Mutating a nanobody against a PqqD family protein

The target is a PqqD family protein from Alphaproteobacteria, and the sequence used here may be a single domain of it.

Target sequence: MIFPPETVFTRSPDPLTTEIDGDVVMMDLASSAYFNLDSIGAAIWARLETPTRFEDLCGELHARYDAPLDIIRRDVAALLADMLTHGLVRKEAT

The site has two parts. One is a stretch of strand from S32 to L37, followed by the loop residue D38. The other is a helical surface where the hydrophobic I40, I44, V76 and L79 sit alongside D75, D82 and H86.

The binder is a 122-residue nanobody. Both chains are numbered sequentially, with no antibody numbering scheme.

Starting nanobody: QVQLQESGGGLVQAGGSLRLSCAVSGSISRINTVGWYRQAPGKQREFVASITSGGITNYRDSVKGRFTISRDNAKNTVYLQMNSLKPEDTAVYYCNAEKRISEPFPLTLGYWGQGTQVTVSS

The two are predicted to dock like this:
């Protein structure tokens, strides 16, 4: 799944979060489920503290990590799609 | 959505045996790791045993040789066979299941069961 470059993402306010050794653990208070993001995923989570355009997020990761931009776009899109499905992030209305 | 249902707890004499079961809703084959944790009154929850989808097991040192974890994919169930039980094994035992849902930026989804009481009398 690929998002339009201008799609804006932000954290959902719903989960309780904590950081453990560079990982982010997110708990859904309404269920017995939790989520864990390791190093790069935790960096994406940190960036989404403020509303962020998909293309800006990918560009910042490309500047920070040694990987082709097309690979970054694909992998970030896959992560964001899963996080949307589980209510961890939101798309903002334009 | 994954739900975990523990069963098989109870009261047993020291030296006895119990088999705990953790029934996993949905397909257990999509779960990377299932484990057992325990919590005694006034203590922190501690690791007991785990088994991966590939069959790799890990145990807390104090239960090695006494406890065996196993996985039945056809029944979507993980078992903890507990032999040679001691009073210090008394605790609520919790099932935990974890699934990797994104690659290569791992997002791990985890679940806890509600727990089953194991009481070992002297």
């Amino acid at each position: 799944m690929i998002f339009p470059p201008e799609t804006v993402f932000t954290r959902s306010p719903d989960p309780l979060t904590t950081e453990i050794d560079g990982d982010v653990v997110m708990m859904d208070l309404a269920s017995s489920a939790y989520f864990n993001l390791d190093s790069i995923g935790a960096a994406i989570w940190a960036r989404l503290e403020t509303p962020t355009r998909f293309e800006d997020l990918c560009g910042e990761l490309h500047a920070r990590y040694d990987a082709p931009l097309d690979i970054i776009r694909r992998d970030v899109a896959a992560l964001l799609a899963d996080m949307l499905t589980h209510g961890l992030v939101r798309k903002e209305a334009t | 959505q994954v739900q975990l249902q523990e069963s098989g707890g109870g009261l047993v004499q020291a030296g006895g045996s119990l088999r705990l079961s953790c029934a996993v809703s949905g397909s257990i084959s999509r779960i990377n790791t299932v484990g057992w944790y325990r919590q005694a009154p006034g203590k922190q929850r501690e690791f007991v045993a785990s088994i991966t989808s590939g069959g790799i097991t890990n145990y807390r040192d104090s239960v090695k040789g006494r406890f065996t974890i196993s996985r039945d994919n056809a029944k979507n169930t993980v078992y903890l066979q507990m032999n040679s039980l001691k009073p210090e094994d008394t605790a609520v035992y919790y099932c935990n299941a974890e699934k990797r849902i994104s690659e290569p930026f791992p997002l791990t989804l985890g679940y806890w069961g509600q727990g089953t009481q194991v009481t070992v009398s002297s």

It binds mainly through CDR3, laying its backbone along the target's strand and resting F105 against the helices. All the structures and changes in binding that follow are predictions, not measurements. Each candidate is compared with the parent, meaning the best design up to that point.

What does S102→N do in the nanobody's CDR3? Prediction: it is expected to enhance affinity. The serine hydrogen-bonds to the target's D82, whereas the asparagine packs against the target's L79. The slightly longer side chain may fit this helix better, even without that hydrogen bond. The candidate becomes the parent.

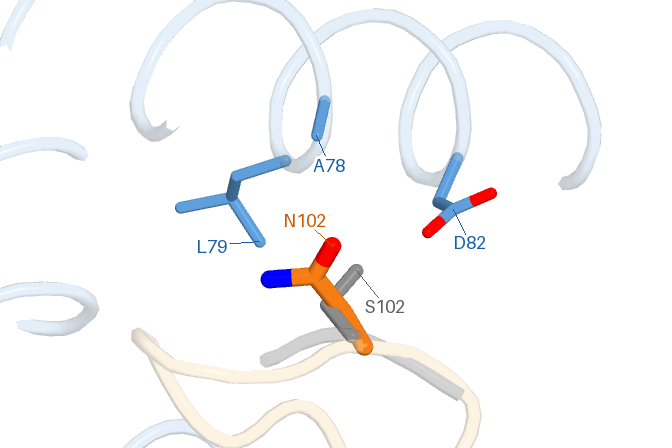
S102→N near the target's A78, L79 and D82, with the old side chain in gray, the new one in orange and target residues in blue. The close-ups each come from a single predicted structure, whose polar contacts are dashed; the text counts only contacts that most of the models share.

How does G110→L fare, further along CDR3? Prediction: affinity is much lower. The glycine makes a backbone hydrogen bond with the target's Y34, and with leucine the nanobody finds no reliable binding position. There is probably little room for a side chain where the backbones meet.

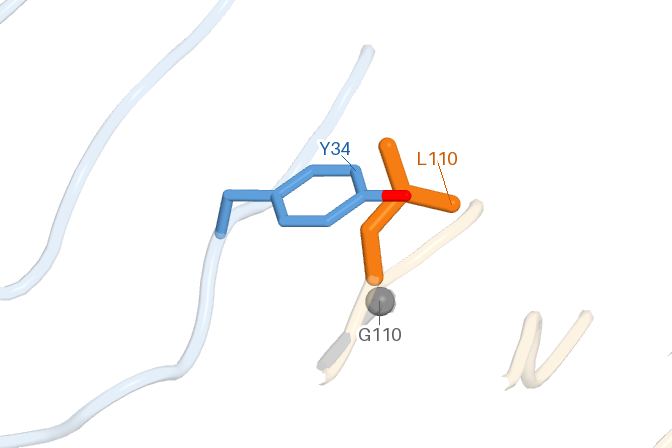
G110→L beside the target's Y34, with the variant laid onto the parent's pose.

What about L109→R, next door? Prediction: it is expected to reduce affinity sharply. The leucine lies against the target's F35, while the arginine version yields no trustworthy complex. A long, charged side chain is likely a poor substitute on this hydrophobic patch.

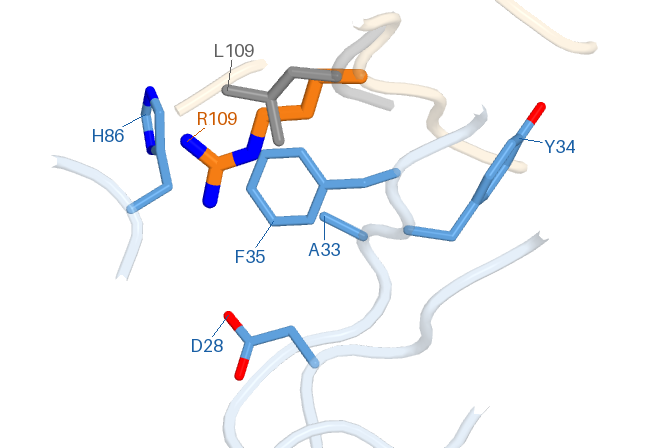
L109→R with the target's D28, A33, Y34, F35 and H86.

What happens with L107→Y? Prediction: the candidate ranks lower. This CDR3 leucine sits among the target's F35, L37, L79 and L88. The placement of the tyrosine variant is uncertain, but a rigid ring may be too bulky for that space.

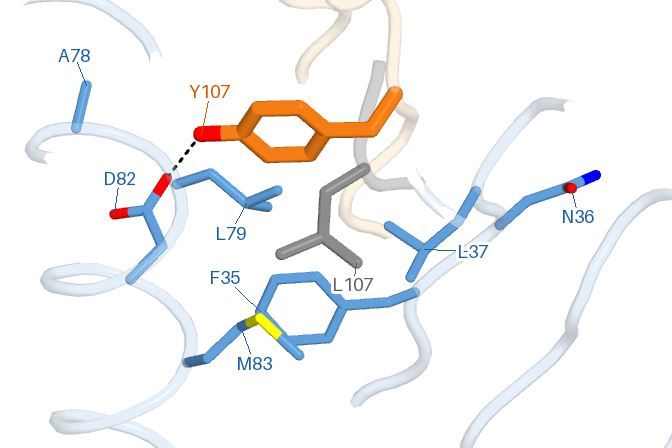
L107→Y among target residues including F35, L37, L79 and D82.

And L107→M at the same spot? Prediction: affinity is lower. Of the leucine's partners, methionine keeps only L79, and the binding pose shifts. The nanobody's I101 leaves the target's H86, and F105 loses I44 and L79. Being hydrophobic is apparently not enough here.

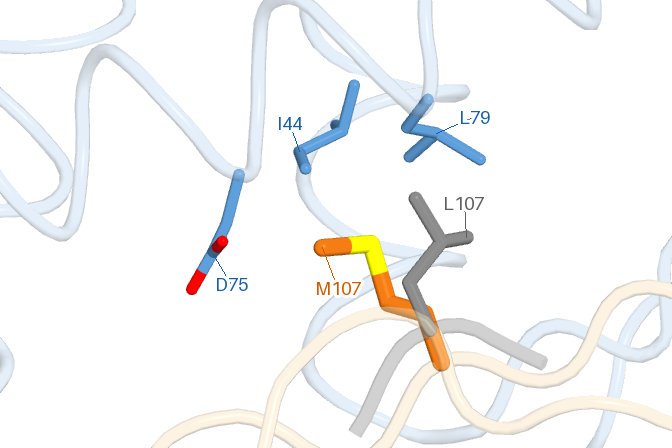
L107→M with the target's I44, D75 and L79, the old binder laid onto the new pose.

What is the effect of E98→I, early in CDR3? Prediction: it strongly destabilizes the complex. The glutamate both packs against the target's Y34 and hydrogen-bonds to it. Isoleucine has no polar group for that bond, which may be why no convincing pose emerges.

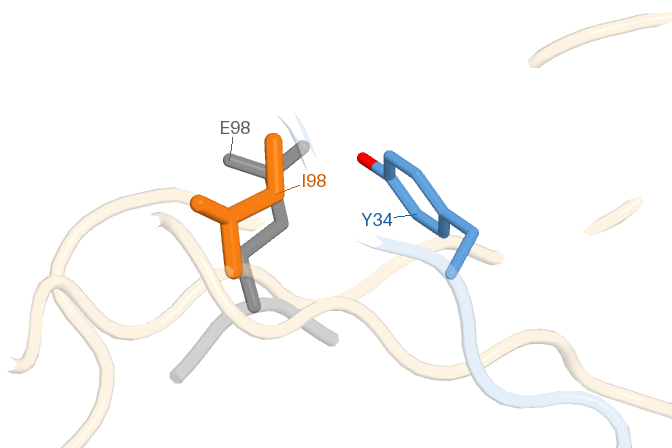
E98→I beside the target's Y34.

How does P106→G change things? Prediction: it stabilizes the complex. The proline rests on the target's D38, while glycine only grazes N36, L37 and D38. The gains lie elsewhere in the nanobody: F105 forms a backbone hydrogen bond with D38 and packs against G41, and N102 hydrogen-bonds to D82, although L107 loses the target's L88. Removing the proline ring plausibly frees the loop to settle closer. This mutation joins the parent.

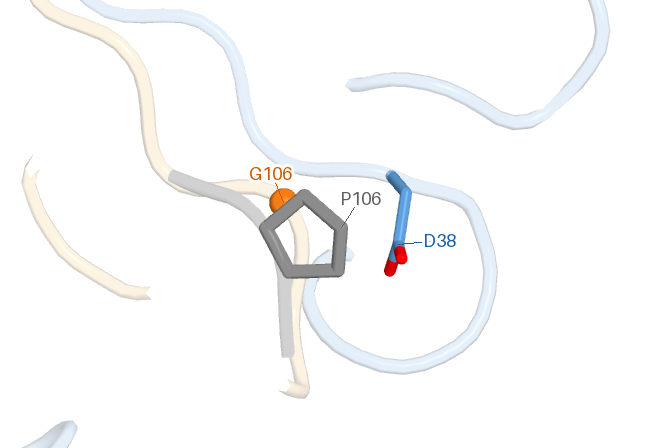
P106→G next to the target's D38.

What does L107→N do in this parent? Prediction: it is expected to reduce affinity greatly. The leucine's contacts with the target's F35, L37 and L79 give way to a complex that cannot be placed with confidence. Burying a polar amide among those residues is probably costly.

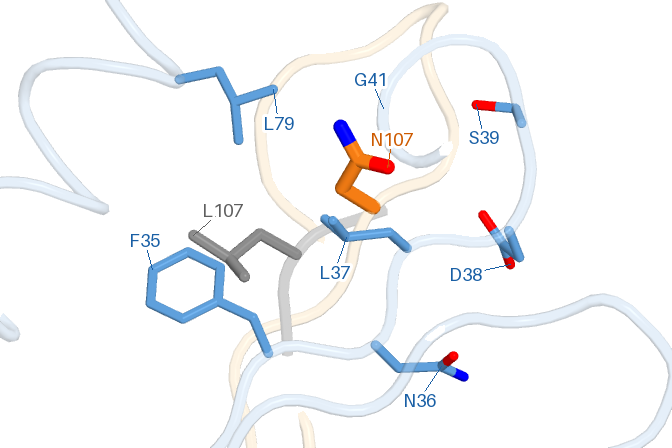
L107→N among target residues including F35, N36, L37 and L79.

How about G110→A? Prediction: the candidate ranks lower. Alanine preserves the backbone bond to the target's Y34, but the nanobody's N96 and E98 both lose their hydrogen bonds to that tyrosine. Even a methyl group seems enough to disturb the arrangement.

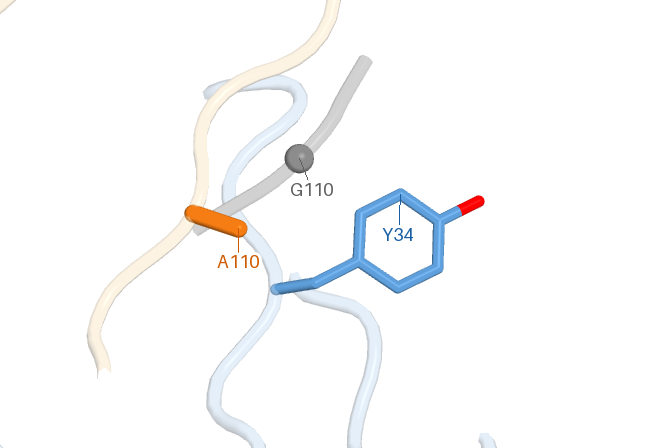
G110→A beside the target's Y34.

What comes of K99→I + P104→L, both in CDR3? Prediction: affinity is higher. Position 99 has no lasting contact with the target before or after, and leucine at 104 packs against the target's D75 as the proline does. The contacts do not explain the gain, and neither mutation can be credited alone. Both are carried forward.

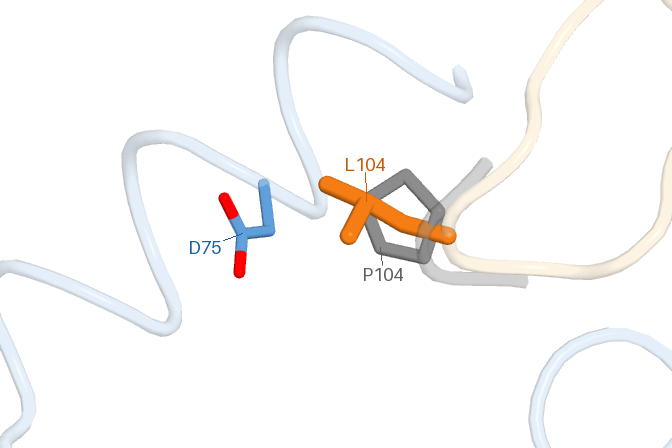
P104→L against the target's D75.

What about the CDR3 pair N102→D + Y111→R? Prediction: it is expected to reduce affinity substantially. Asparagine 102 packs on the target's L79 and hydrogen-bonds to D82, but aspartate hardly reaches either. Arginine 111 keeps the tyrosine's contact with the target's A33 and adds a hydrogen bond to the backbone of S31. Repulsion between the new aspartate and D82 is a reasonable suspect, though the pair leaves the cause unresolved.

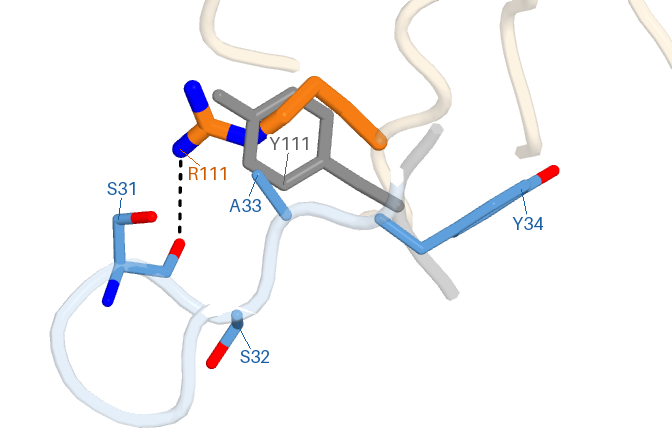
Y111→R along the target's S31, S32, A33 and Y34.

What does N102→S, a return to the starting residue, do? Prediction: the candidate ranks far lower. Serine gives up the target's L79 and D82 and only brushes D75. The nanobody's I101 loses F35 and H86, and L104 loses D75, although F105 picks up L61. Asparagine appears to help hold the surrounding loop in place.

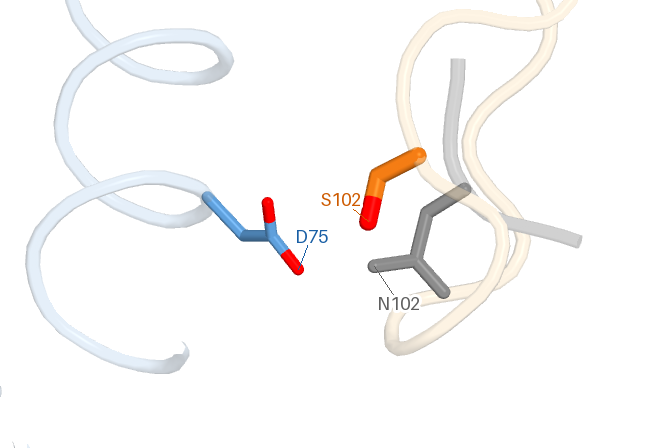
N102→S near the target's D75, the old binder laid onto the new pose.

How does L109→F compare? Prediction: it markedly destabilizes the complex. Phenylalanine keeps the leucine's contact with the target's F35 and adds A33, so the contacts do not account for the drop. Together with the arginine result, this suggests the position suits a hydrophobic side chain no bigger than leucine.

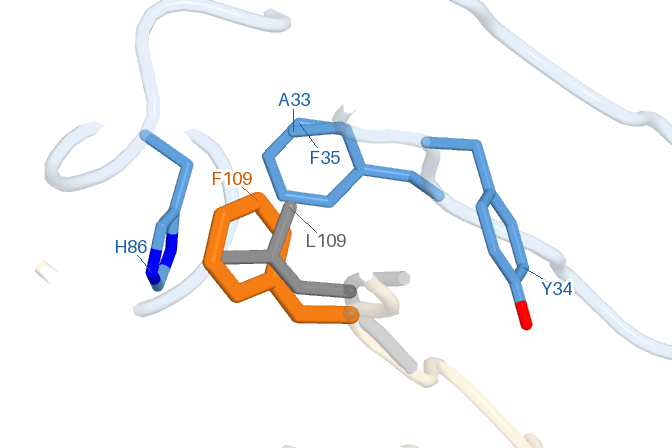
L109→F with the target's A33, Y34, F35 and H86.

What is the result of L107→A? Prediction: it is expected to enhance affinity. Where leucine packs on the target's F35, L37 and L79, alanine only skims N36, L37 and L79. The nanobody's I101 loses H86, and N102 loses L79 and D82. In exchange, framework residue Q1 packs against the target's T85 and H86, and R30 in CDR1 forms a salt bridge with D82. A small nonpolar residue may let the nanobody reseat in a way that tyrosine, methionine and asparagine do not, though those are tested in earlier parents. This candidate is the new parent.

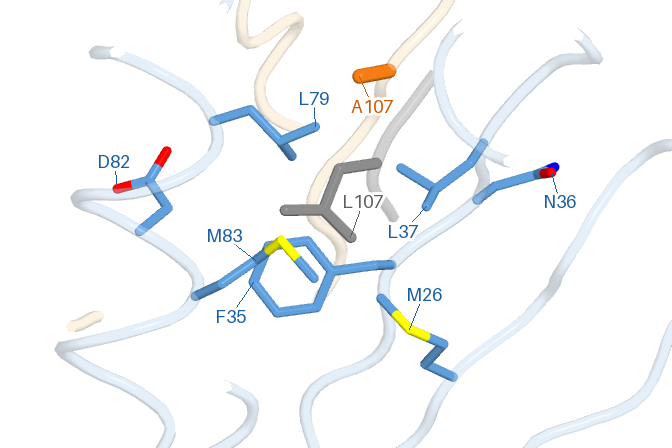
L107→A among target residues including F35, N36, L37 and L79.

What happens with G110→F? Prediction: affinity is far lower. The backbone bond to the target's Y34 survives, and the new ring packs against that tyrosine. However, the nanobody's N96 and E98 lose their hydrogen bonds to it, and E98 loses its packing too. As with alanine, a side chain here seems to displace more useful interactions.

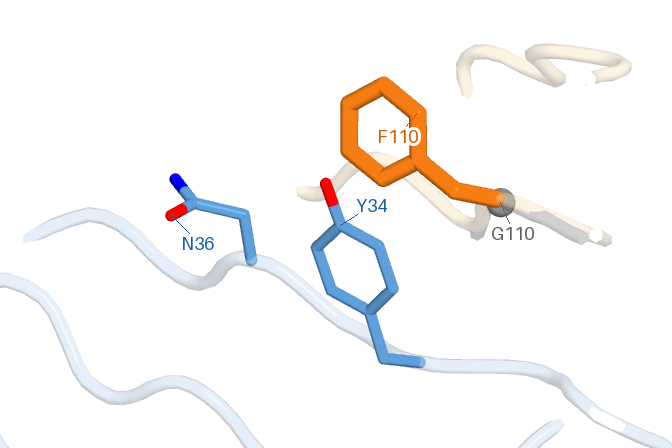
G110→F with the target's Y34 and N36.

What do R30→S + T108→A do, in CDR1 and CDR3 respectively? Prediction: they strongly destabilize the complex. Serine 30 loses the salt bridge with the target's D82 and finds no stable partner, while alanine 108 retains the backbone bond to N36. The nanobody's Q1 leaves T85 and H86, and I101 leaves A78, despite new contacts from F105 to D38 and L61 and from A107 to F35. The lost salt bridge is a likely contributor, but neither mutation is tested alone.

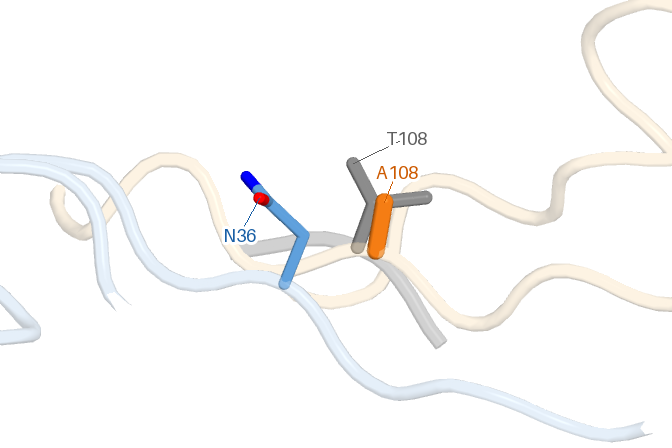
T108→A beside the target's N36.

The best design overall carries K99→I + S102→N + P104→L + P106→G + L107→A. Its predicted affinity is much higher than that of the starting nanobody, and its interface is modelled with confidence.

Final nanobody: QVQLQESGGGLVQAGGSLRLSCAVSGSISRINTVGWYRQAPGKQREFVASITSGGITNYRDSVKGRFTISRDNAKNTVYLQMNSLKPEDTAVYYCNAEIRINELFGATLGYWGQGTQVTVSS

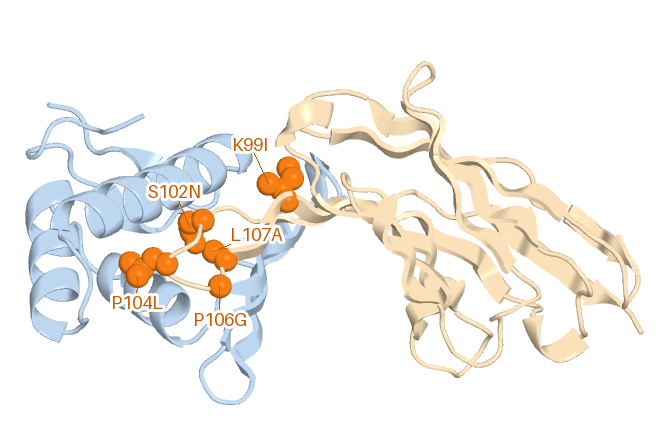
The final complex, with the target in pale blue, the nanobody in pale orange and side chains that differ from the start as orange spheres.

Along the target's strand, the predictions favor backbone pairing, with the nanobody's T108, G110 and W112 bonded to N36, Y34 and S32. They favor glycine at 110, polar N96 and E98 to hydrogen-bond with the target's Y34, and leucine at 109 against F35.

On the helical side, the nanobody's F105, never mutated here, sets an aromatic ring among I40, G41, I44, V76 and L79, with I101 packing nearby. The favored loop has asparagine at 102, which ends up bonded to the backbone of the target's D75, a flexible glycine at 106 bonded to D38, and a small alanine at 107. I99 and L104 are supported only as a pair. The positively charged R30 complements the target's D82, while Q1 and Y111 meet H86.

The predictions argue against adding a side chain at 110, arginine or phenylalanine at 109, bulky or polar replacements at 107, isoleucine at 98 and serine at 102. Less certainly, they also disfavor placing an acid next to the target's D82 or removing the arginine that pairs with it.